# Reading a nanobody interface with Endonuclease V

The target is a viral Endonuclease V: MTRVNTIDPTLLLDQHLTREYQEITRVSTLARPYTAKDRVPKAYTLGTGHVIFFYDKGEFLRKRCELLYAECIRRGFNVEYKEYRAHPNGMNKDWQPSMSDHLVNLQRLQEKLDMKPDWYRYLREDLNDPHHYENLPLLVRL

The starting binder is a 114-residue nanobody (VHH): QVQLQESGGGLVQAGGSLRLSCAASGSSSSISYAGWYRQAPGKQREFVAISRGGKTHSAGSVKGRFTISRDNAKNTVYLQMNSLEPEDTAVYYCNVSIRRRNYWGQGTQVTVSA

Modelled complex:
């Protein structure tokens, strides 16, 4: 299932980073049958409606895709550049996640880390902090 | 220990050019990764151009107009910005890695007037 995270890609553990980069362009494909008159959910949530929430946010996703790529390259991962294709029908709003959106995202990411604490890496190294996402500073700049 | 000095920003008319510099001091080790990022007020930060392992890449929005380069002898990273547009107005940040540590510059304002 495609998940779009909200936090700065530099804060994502390696596996979360690479998975999101691999999957983010799928939202553009899934949005193609939608029009400006179709309703999208009002809030960033997990589960049902998560992907649909982004159908009118093509500019946010374009910028995020670029940041995900740059962070993958910064970590030395061998990924191909992927251009994020604009959504149809003017469905290319930007979006600024709220603090509550970030907290929902961080909670889910921490739940995933808790399920496989020894599997996750940062910069290809074993994770020293099993509570990585819970311990991120509240004043994250991006 | 490592300190970054950014320079080269300012006000320029549309169609003009600027060259940003980011000089690293406090280490004899060379830069392994270099990147330029930008952020306009109220907007999400964007990557602009990156360099690692002899390979470079510019973001789609600036492809063909902006070029990252390095002078390893001076531990300095550059961003050559040509054909500037008002949409390029932002604070530009350099980001470098040295000895597996990552450092951010303080940012330099670039303003492009119509």
């Amino acid at each position: 299932m495609t998940r779009v995270n909200t936090i700065d890609p530099t804060l994502l553990l390696d596996q979360h980073l690479t998975r999101e980069y691999q999957e983010i362009t799928r939202v553009s494909t899934l949005a193609r049958p939608y029009t400006a008159k179709d309703r999208v959910p009002k809030a960033y949530t997990l589960g049902t409606g998560h992907v649909i929430f982004f159908y009118d946010k093509g500019e946010f996703l374009r910028k995020r895709c670029e940041l995900l790529y740059a962070e993958c390259i910064r970590r030395g991962f061998n990924v191909e550049y992927k251009e994020y294709r604009a959504h149809p029908n003017g469905m290319n709003k930007d979006w600024q996640p709220s603090m509550s959106d970030h907290l929902v995202n961080l909670q889910r990411l921490q739940e995933k880390l808790d399920m496989k604490p020894d599997w996750y890496r940062y910069l290809r190294e074993d994770l020293n902090d099993p509570h990585h996402y819970e311990n991120l500073p509240l004043l994250v700049r991006l | 220990q490592v300190q970054l000095q950014e320079s080269g920003g300012g006000l320029v008319q549309a169609g003009g050019s600027l060259r940003l510099s980011c000089a690293a001091s406090g280490s004899s080790s060379s830069i392994s990764y270099a990147g330029w990022y930008r952020q306009a007020p109220g907007k999400q930060r964007e990557f602009v151009a990156i360099s690692r392992g002899g390979k470079t890449h510019s973001a789609g929005s600036v492809k063909g107009r902006f070029t990252i380069s390095r002078d390893n002898a001076k531990n300095t990273v550059y961003l050559q910005m040509n054909s500037l547009e008002p949409e390029d107005t932002a604070v530009y940040y350099c980001n470098v890695s040295i000895r597996r540590r990552n450092y951010w510059g303080q940012g330099t304002q670039v303003t492009v007037s119509a």

Numbering runs sequentially along each chain and follows no antibody scheme. Every structure and outcome here is a computer prediction, and none comes from an experiment.

## The site

The site centres on a target helix that displays Phe60, Lys63, Glu66, Leu67, Tyr69, Ala70, Ile73 and Arg74. The loop after it carries Gly76, Val79 and Tyr81.

In the starting design, the binder's framework residues Tyr37, Gln44, Glu46 and Phe47 lie along this helix, and its Arg45 forms a salt bridge with target Asp8. The binder's three variable loops, CDR1, CDR2 and CDR3, gather around the end of the helix.

Each step makes a mutation in the parent, meaning the best design so far. A mutation is carried forward only if the variant scores above that parent.

## Step 1: H57Y

What happens when binder His57, in CDR2, becomes a larger aromatic residue?

Result: H57Y scores about level with the parent. Histidine rests against target Tyr69 and Tyr81, while tyrosine keeps Tyr69 and exchanges Tyr81 for Ile73. The trade appears to be even, and His57 stays.

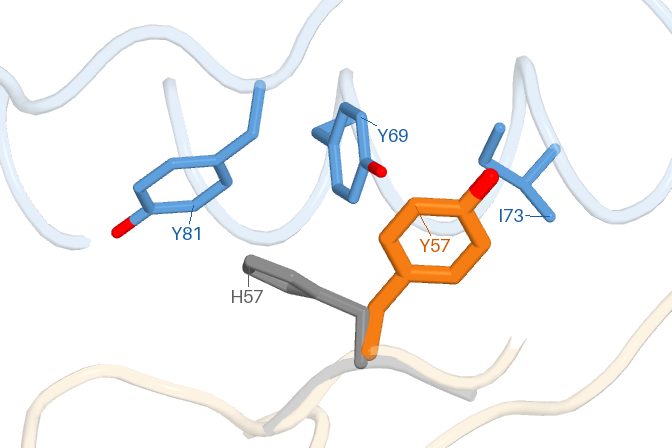
H57Y is shown with the old side chain in gray, the new one in orange, and target Tyr69, Ile73 and Tyr81 in blue. Throughout, dashed lines are the polar contacts of just the one model drawn; the text follows the consensus of the predictions, so the two can differ.

## Step 2: R52H

How does histidine compare with arginine at binder position 52, in CDR2?

Result: R52H scores below the parent. Arg52 lies against target Ile73 and Gly76 and hydrogen-bonds to the backbone of Arg74. With histidine, the binder cannot be placed reliably. The shorter side chain probably cannot reach that backbone.

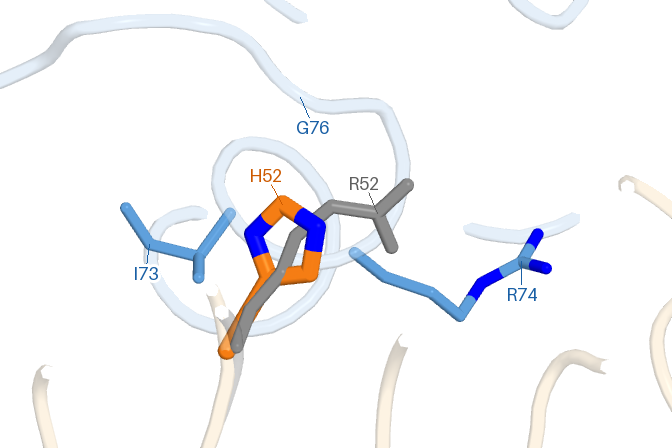
R52H is shown beside target Ile73, Arg74 and Gly76.

## Step 3: N102W

What does tryptophan do in place of binder Asn102, in CDR3?

Result: The N102W variant scores below the parent. Asn102 sits against target Arg74, whereas the variant has no dependable predicted position. Tryptophan can stack with arginine, but its ring may be too bulky here.

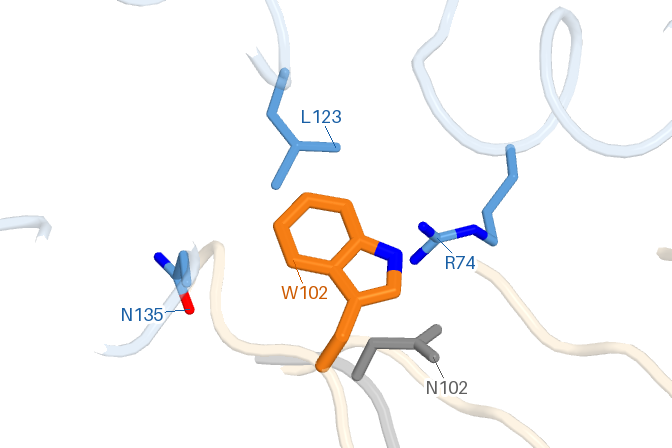
N102W appears with target Arg74, Leu123 and Asn135.

## Step 4: R52L

What if binder Arg52 becomes a hydrophobic leucine?

Result: R52L scores far below the parent, and the arrangement of the complex becomes uncertain. Leucine could offer nonpolar contact to target Ile73, but its side chain cannot hydrogen-bond to the Arg74 backbone. Together with R52H, this suggests that the position needs both length and a hydrogen-bond donor.

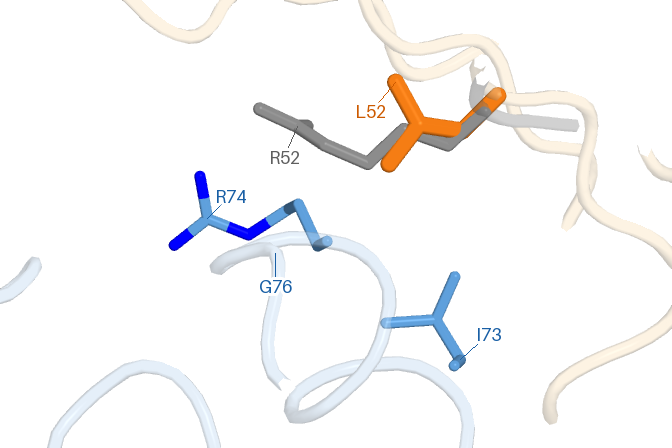
R52L is laid onto the parent's pose, near target Ile73, Arg74 and Gly76.

## Step 5: N95Y

How does the design respond when binder Asn95, at the base of CDR3, becomes tyrosine?

Result: N95Y lands far below the parent. Asn95 only grazes target Arg74, and the variant yields no trustworthy placement. So faint a contact does not explain the drop, though a large ring might crowd its neighbours.

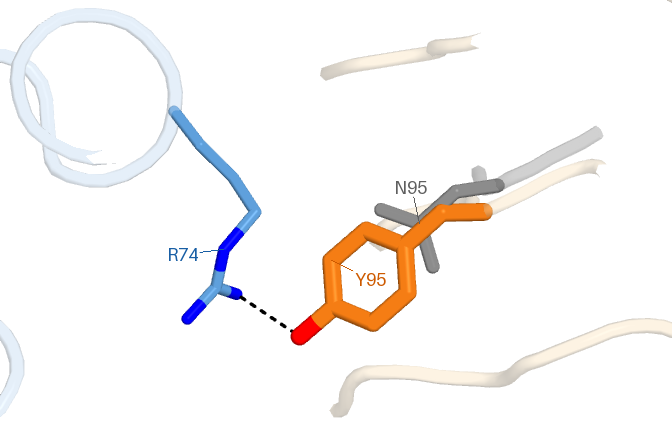
N95Y is drawn with target Arg74.

## Step 6: H57V

What comes of a small, branched valine at binder position 57?

Result: H57V scores about the same as the parent and is not kept. Valine retains histidine's contact with target Tyr69 and gives up Tyr81. The histidine ring therefore seems to contribute little of its own.

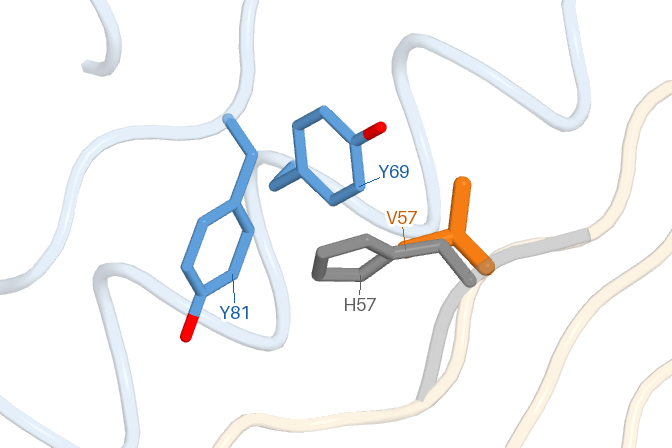
H57V is shown with target Tyr69 and Tyr81.

## Step 7: S97D

What happens when binder Ser97, in CDR3, becomes a negatively charged aspartate?

Result: S97D scores far above the parent and is carried forward. Serine hardly reaches target Arg74, while aspartate sits against it and forms a salt bridge. Pairing with that positive charge is the likely source of the gain.

Other contacts shift too. Binder Arg52 now leans on target Arg74, binder Arg100 hydrogen-bonds to the backbone of target Leu123, and binder Tyr33 loses contact with target Ile73.

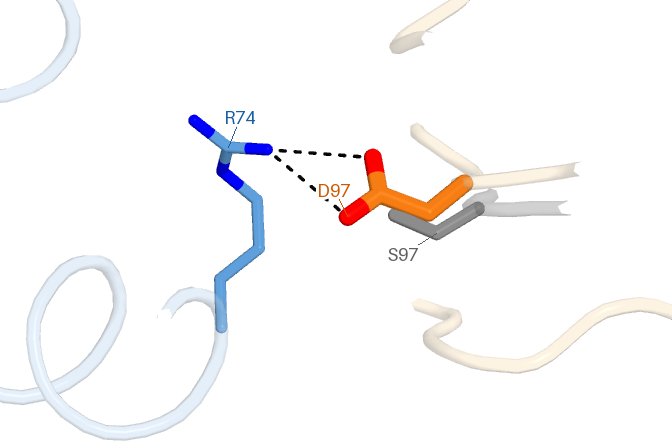
S97D appears beside target Arg74.

## Step 8: R100I

How does isoleucine fare in place of binder Arg100, in CDR3?

Result: With R100I, the design scores below its S97D parent. Arg100 makes a hydrogen bond to the backbone of target Leu123 and a salt bridge with Glu125, while isoleucine finds no lasting contact. Binder Ile50 also loses target Tyr69, and binder Arg52 loses target Gly76. A new salt bridge between binder Glu46 and target Arg62 apparently does not make up the difference.

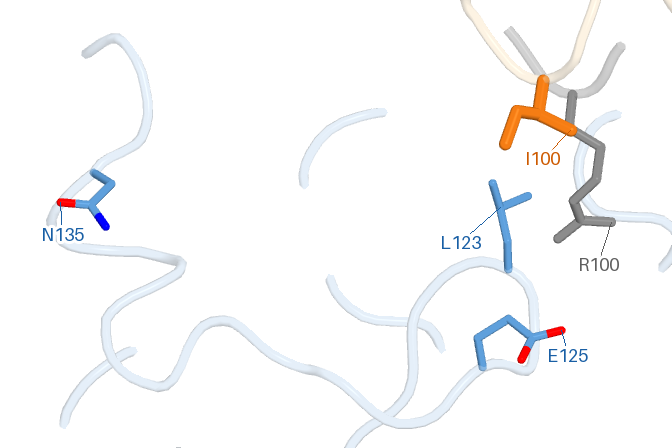
R100I is drawn with target Leu123, Glu125 and Asn135.

## Step 9: H57E

What does an acidic glutamate do at binder position 57?

Result: H57E scores far above the parent, which now becomes S97D+H57E. Glutamate touches target Tyr69 and Tyr81 just as histidine does, so its own partners do not explain the gain.

The new contacts lie nearby. Binder Phe47 meets target Tyr69, and binder Lys55 rests on target Ile73 and hydrogen-bonds to the backbone of Val79. Glutamate may help settle CDR2 against the target in a way that histidine, tyrosine and valine do not.

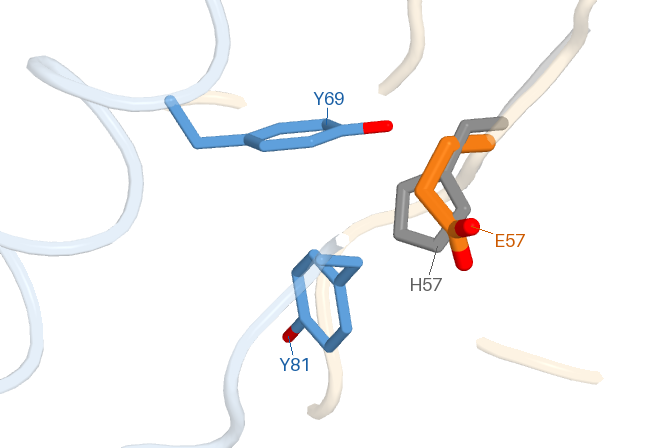
H57E is shown beside target Tyr69 and Tyr81.

## Step 10: Y33K

What if binder Tyr33, in CDR1, becomes lysine?

Result: Y33K falls far below the parent. Tyr33 lies against target Arg74, and with lysine no convincing complex is predicted. A plausible reason is that the mutation removes a flat surface suited to arginine and sets one positive charge beside another.

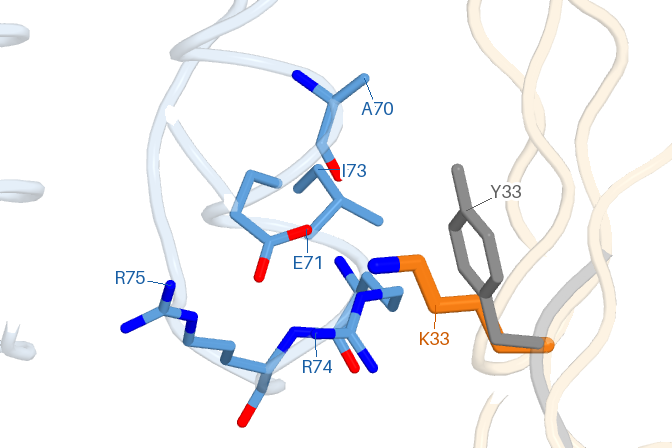
Y33K is overlaid on the parent's pose, with target Ala70, Glu71, Ile73, Arg74 and Arg75.

## Step 11: D97E

How does lengthening binder Asp97 to glutamate affect the design?

Result: D97E scores far below the parent. The charge is unchanged, yet the salt bridge with target Arg74 disappears and only a glancing contact remains. Binder Asn102 gains contact with that arginine without rescuing the design. The extra methylene group probably carries the carboxylate out of position.

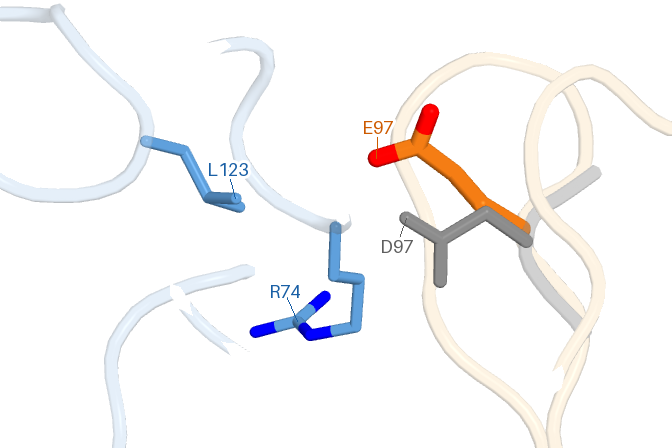
D97E appears with target Arg74 and Leu123.

## Step 12: E57Y

How does tyrosine fare at binder position 57 when it replaces glutamate?

Result: E57Y puts the design far below the parent. Tyrosine again keeps target Tyr69 and trades Tyr81 for Ile73. Binder Lys55 loses its hold on target Ile73 and Val79, and binder Ile50 loses target Tyr69, which supports the idea that glutamate organizes CDR2.

Tyrosine is neutral in step 1, where the comparison is with histidine. An outcome always depends on what is being replaced.

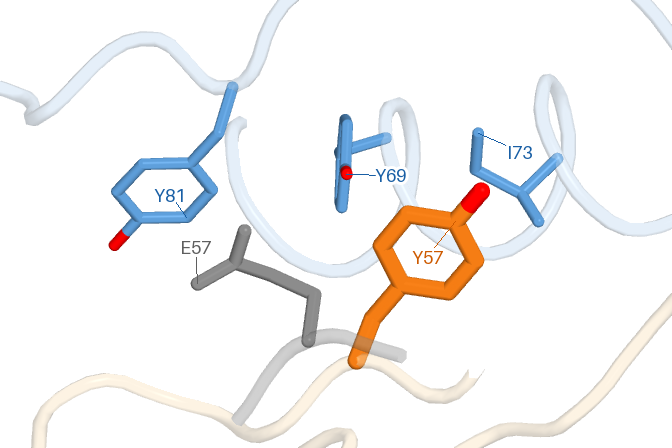
E57Y is drawn with target Tyr69, Ile73 and Tyr81.

## Step 13: K55L

What happens when binder Lys55, in CDR2, becomes leucine?

Result: K55L scores below the parent. Both side chains touch target Ile73, but the hydrogen bond to the backbone of target Val79 is lost. Lysine seems to serve a double purpose, offering a nonpolar stem and a polar tip.

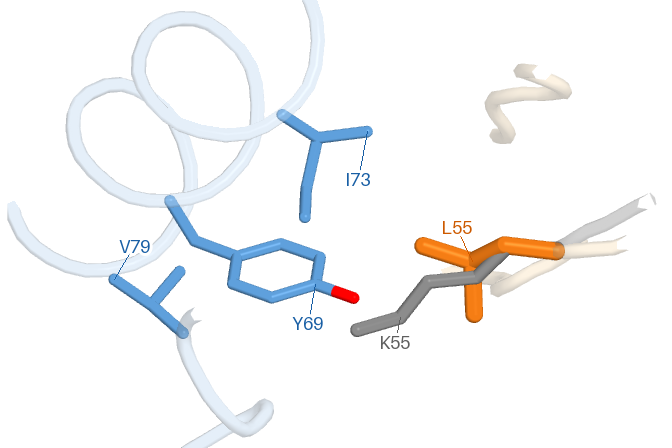
K55L is shown near target Tyr69, Ile73 and Val79.

## Step 14: I50L

What comes of exchanging binder Ile50, in CDR2, for its isomer leucine?

Result: I50L scores above the parent and is kept, giving S97D+H57E+I50L. Either residue covers target Tyr69, Ala70 and Ile73. Elsewhere, binder Asn102 gains contact with target Arg74, and binder Phe47 loses target Tyr69. These contacts give no clear explanation, though leucine's shape may fit the hydrophobic patch more comfortably.

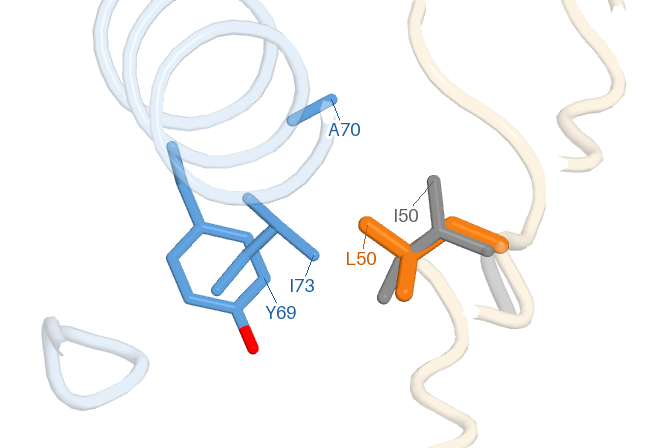
I50L appears with target Tyr69, Ala70 and Ile73.

## Step 15: Y33K

What does lysine do at binder position 33 now that the parent carries Leu50?

Result: Once more, Y33K scores far below the parent. Tyrosine's contact with target Arg74 gives way to a complex that cannot be modelled with confidence. The preference for tyrosine holds with either residue at binder position 50.

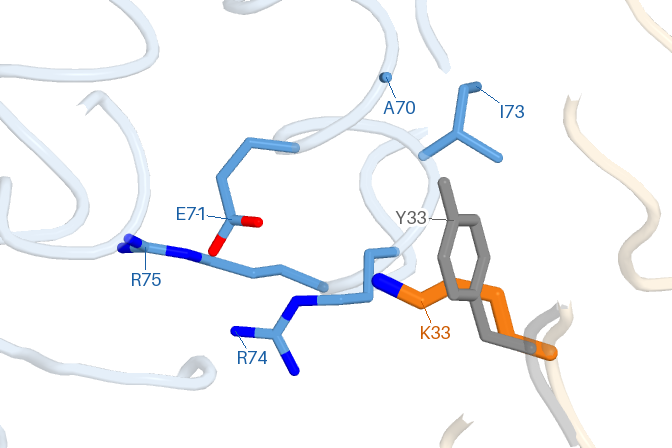
Y33K is laid onto the parent's pose, beside target Ala70, Glu71, Ile73, Arg74 and Arg75.

## Step 16: Y33I

How does an uncharged isoleucine compare with binder Tyr33?

Result: Y33I scores far below the parent. Isoleucine still touches target Arg74, and binder Glu57 gains a hydrogen bond to target Tyr69. However, binder Tyr37, Leu50 and Arg52 lose target Ala70, Tyr69 and Ile73, respectively. Charge repulsion cannot account for both lysine and isoleucine, so tyrosine's shape probably matters, perhaps by supporting the surrounding interface.

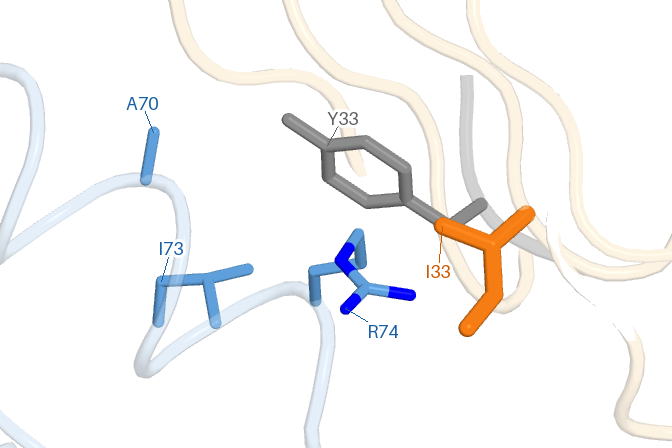
Y33I is drawn with target Ala70, Ile73 and Arg74.

## The final design

The best design is I50L+H57E+S97D, which scores far above the starting nanobody and has a confidently predicted interface.

Its sequence is: QVQLQESGGGLVQAGGSLRLSCAASGSSSSISYAGWYRQAPGKQREFVALSRGGKTESAGSVKGRFTISRDNAKNTVYLQMNSLEPEDTAVYYCNVDIRRRNYWGQGTQVTVSA

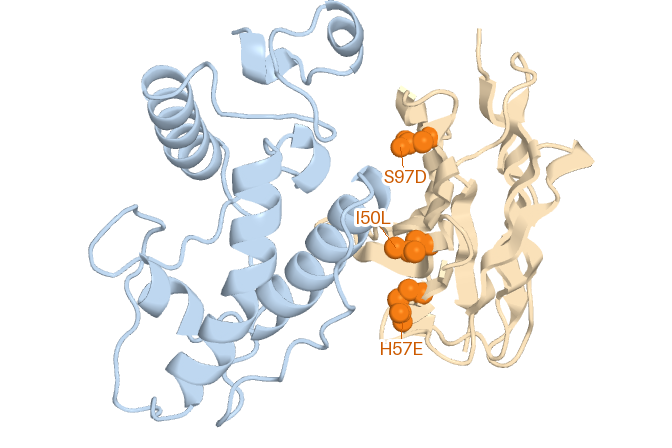
The whole final complex shows the target in pale blue and the binder in pale orange, with the side chains changed by I50L+H57E+S97D as orange spheres.

## What this target wants from a binder

The predictions favor a binder that surrounds target Arg74. Binder Asp97 supplies a short acidic partner, Tyr33 an aromatic surface, and Arg52 a long side chain that hydrogen-bonds to the backbone at the helix end. Close by, binder positions 95 and 102 do better with asparagine than with the large rings tried.

At the target patch of Tyr69, Ala70 and Ile73, leucine is preferred to isoleucine at binder position 50. Beside it, the predictions favor binder Glu57 against target Tyr69 and Tyr81, and binder Lys55 reaching the backbone of target Val79.

Complementary charges line the edges, where binder Arg45, Arg100 and Arg101 pair with target Asp8, Glu125 and Glu134, respectively. Of these, only Arg100 is tested by mutation. The framework contacts along the helix are also untested.

The changes to avoid are replacing binder Tyr33 with lysine or isoleucine, shortening Arg52, lengthening Asp97, and exchanging Lys55 or Arg100 for purely hydrophobic side chains. Predicted binding here appears to depend on a side chain's reach and shape as well as its charge.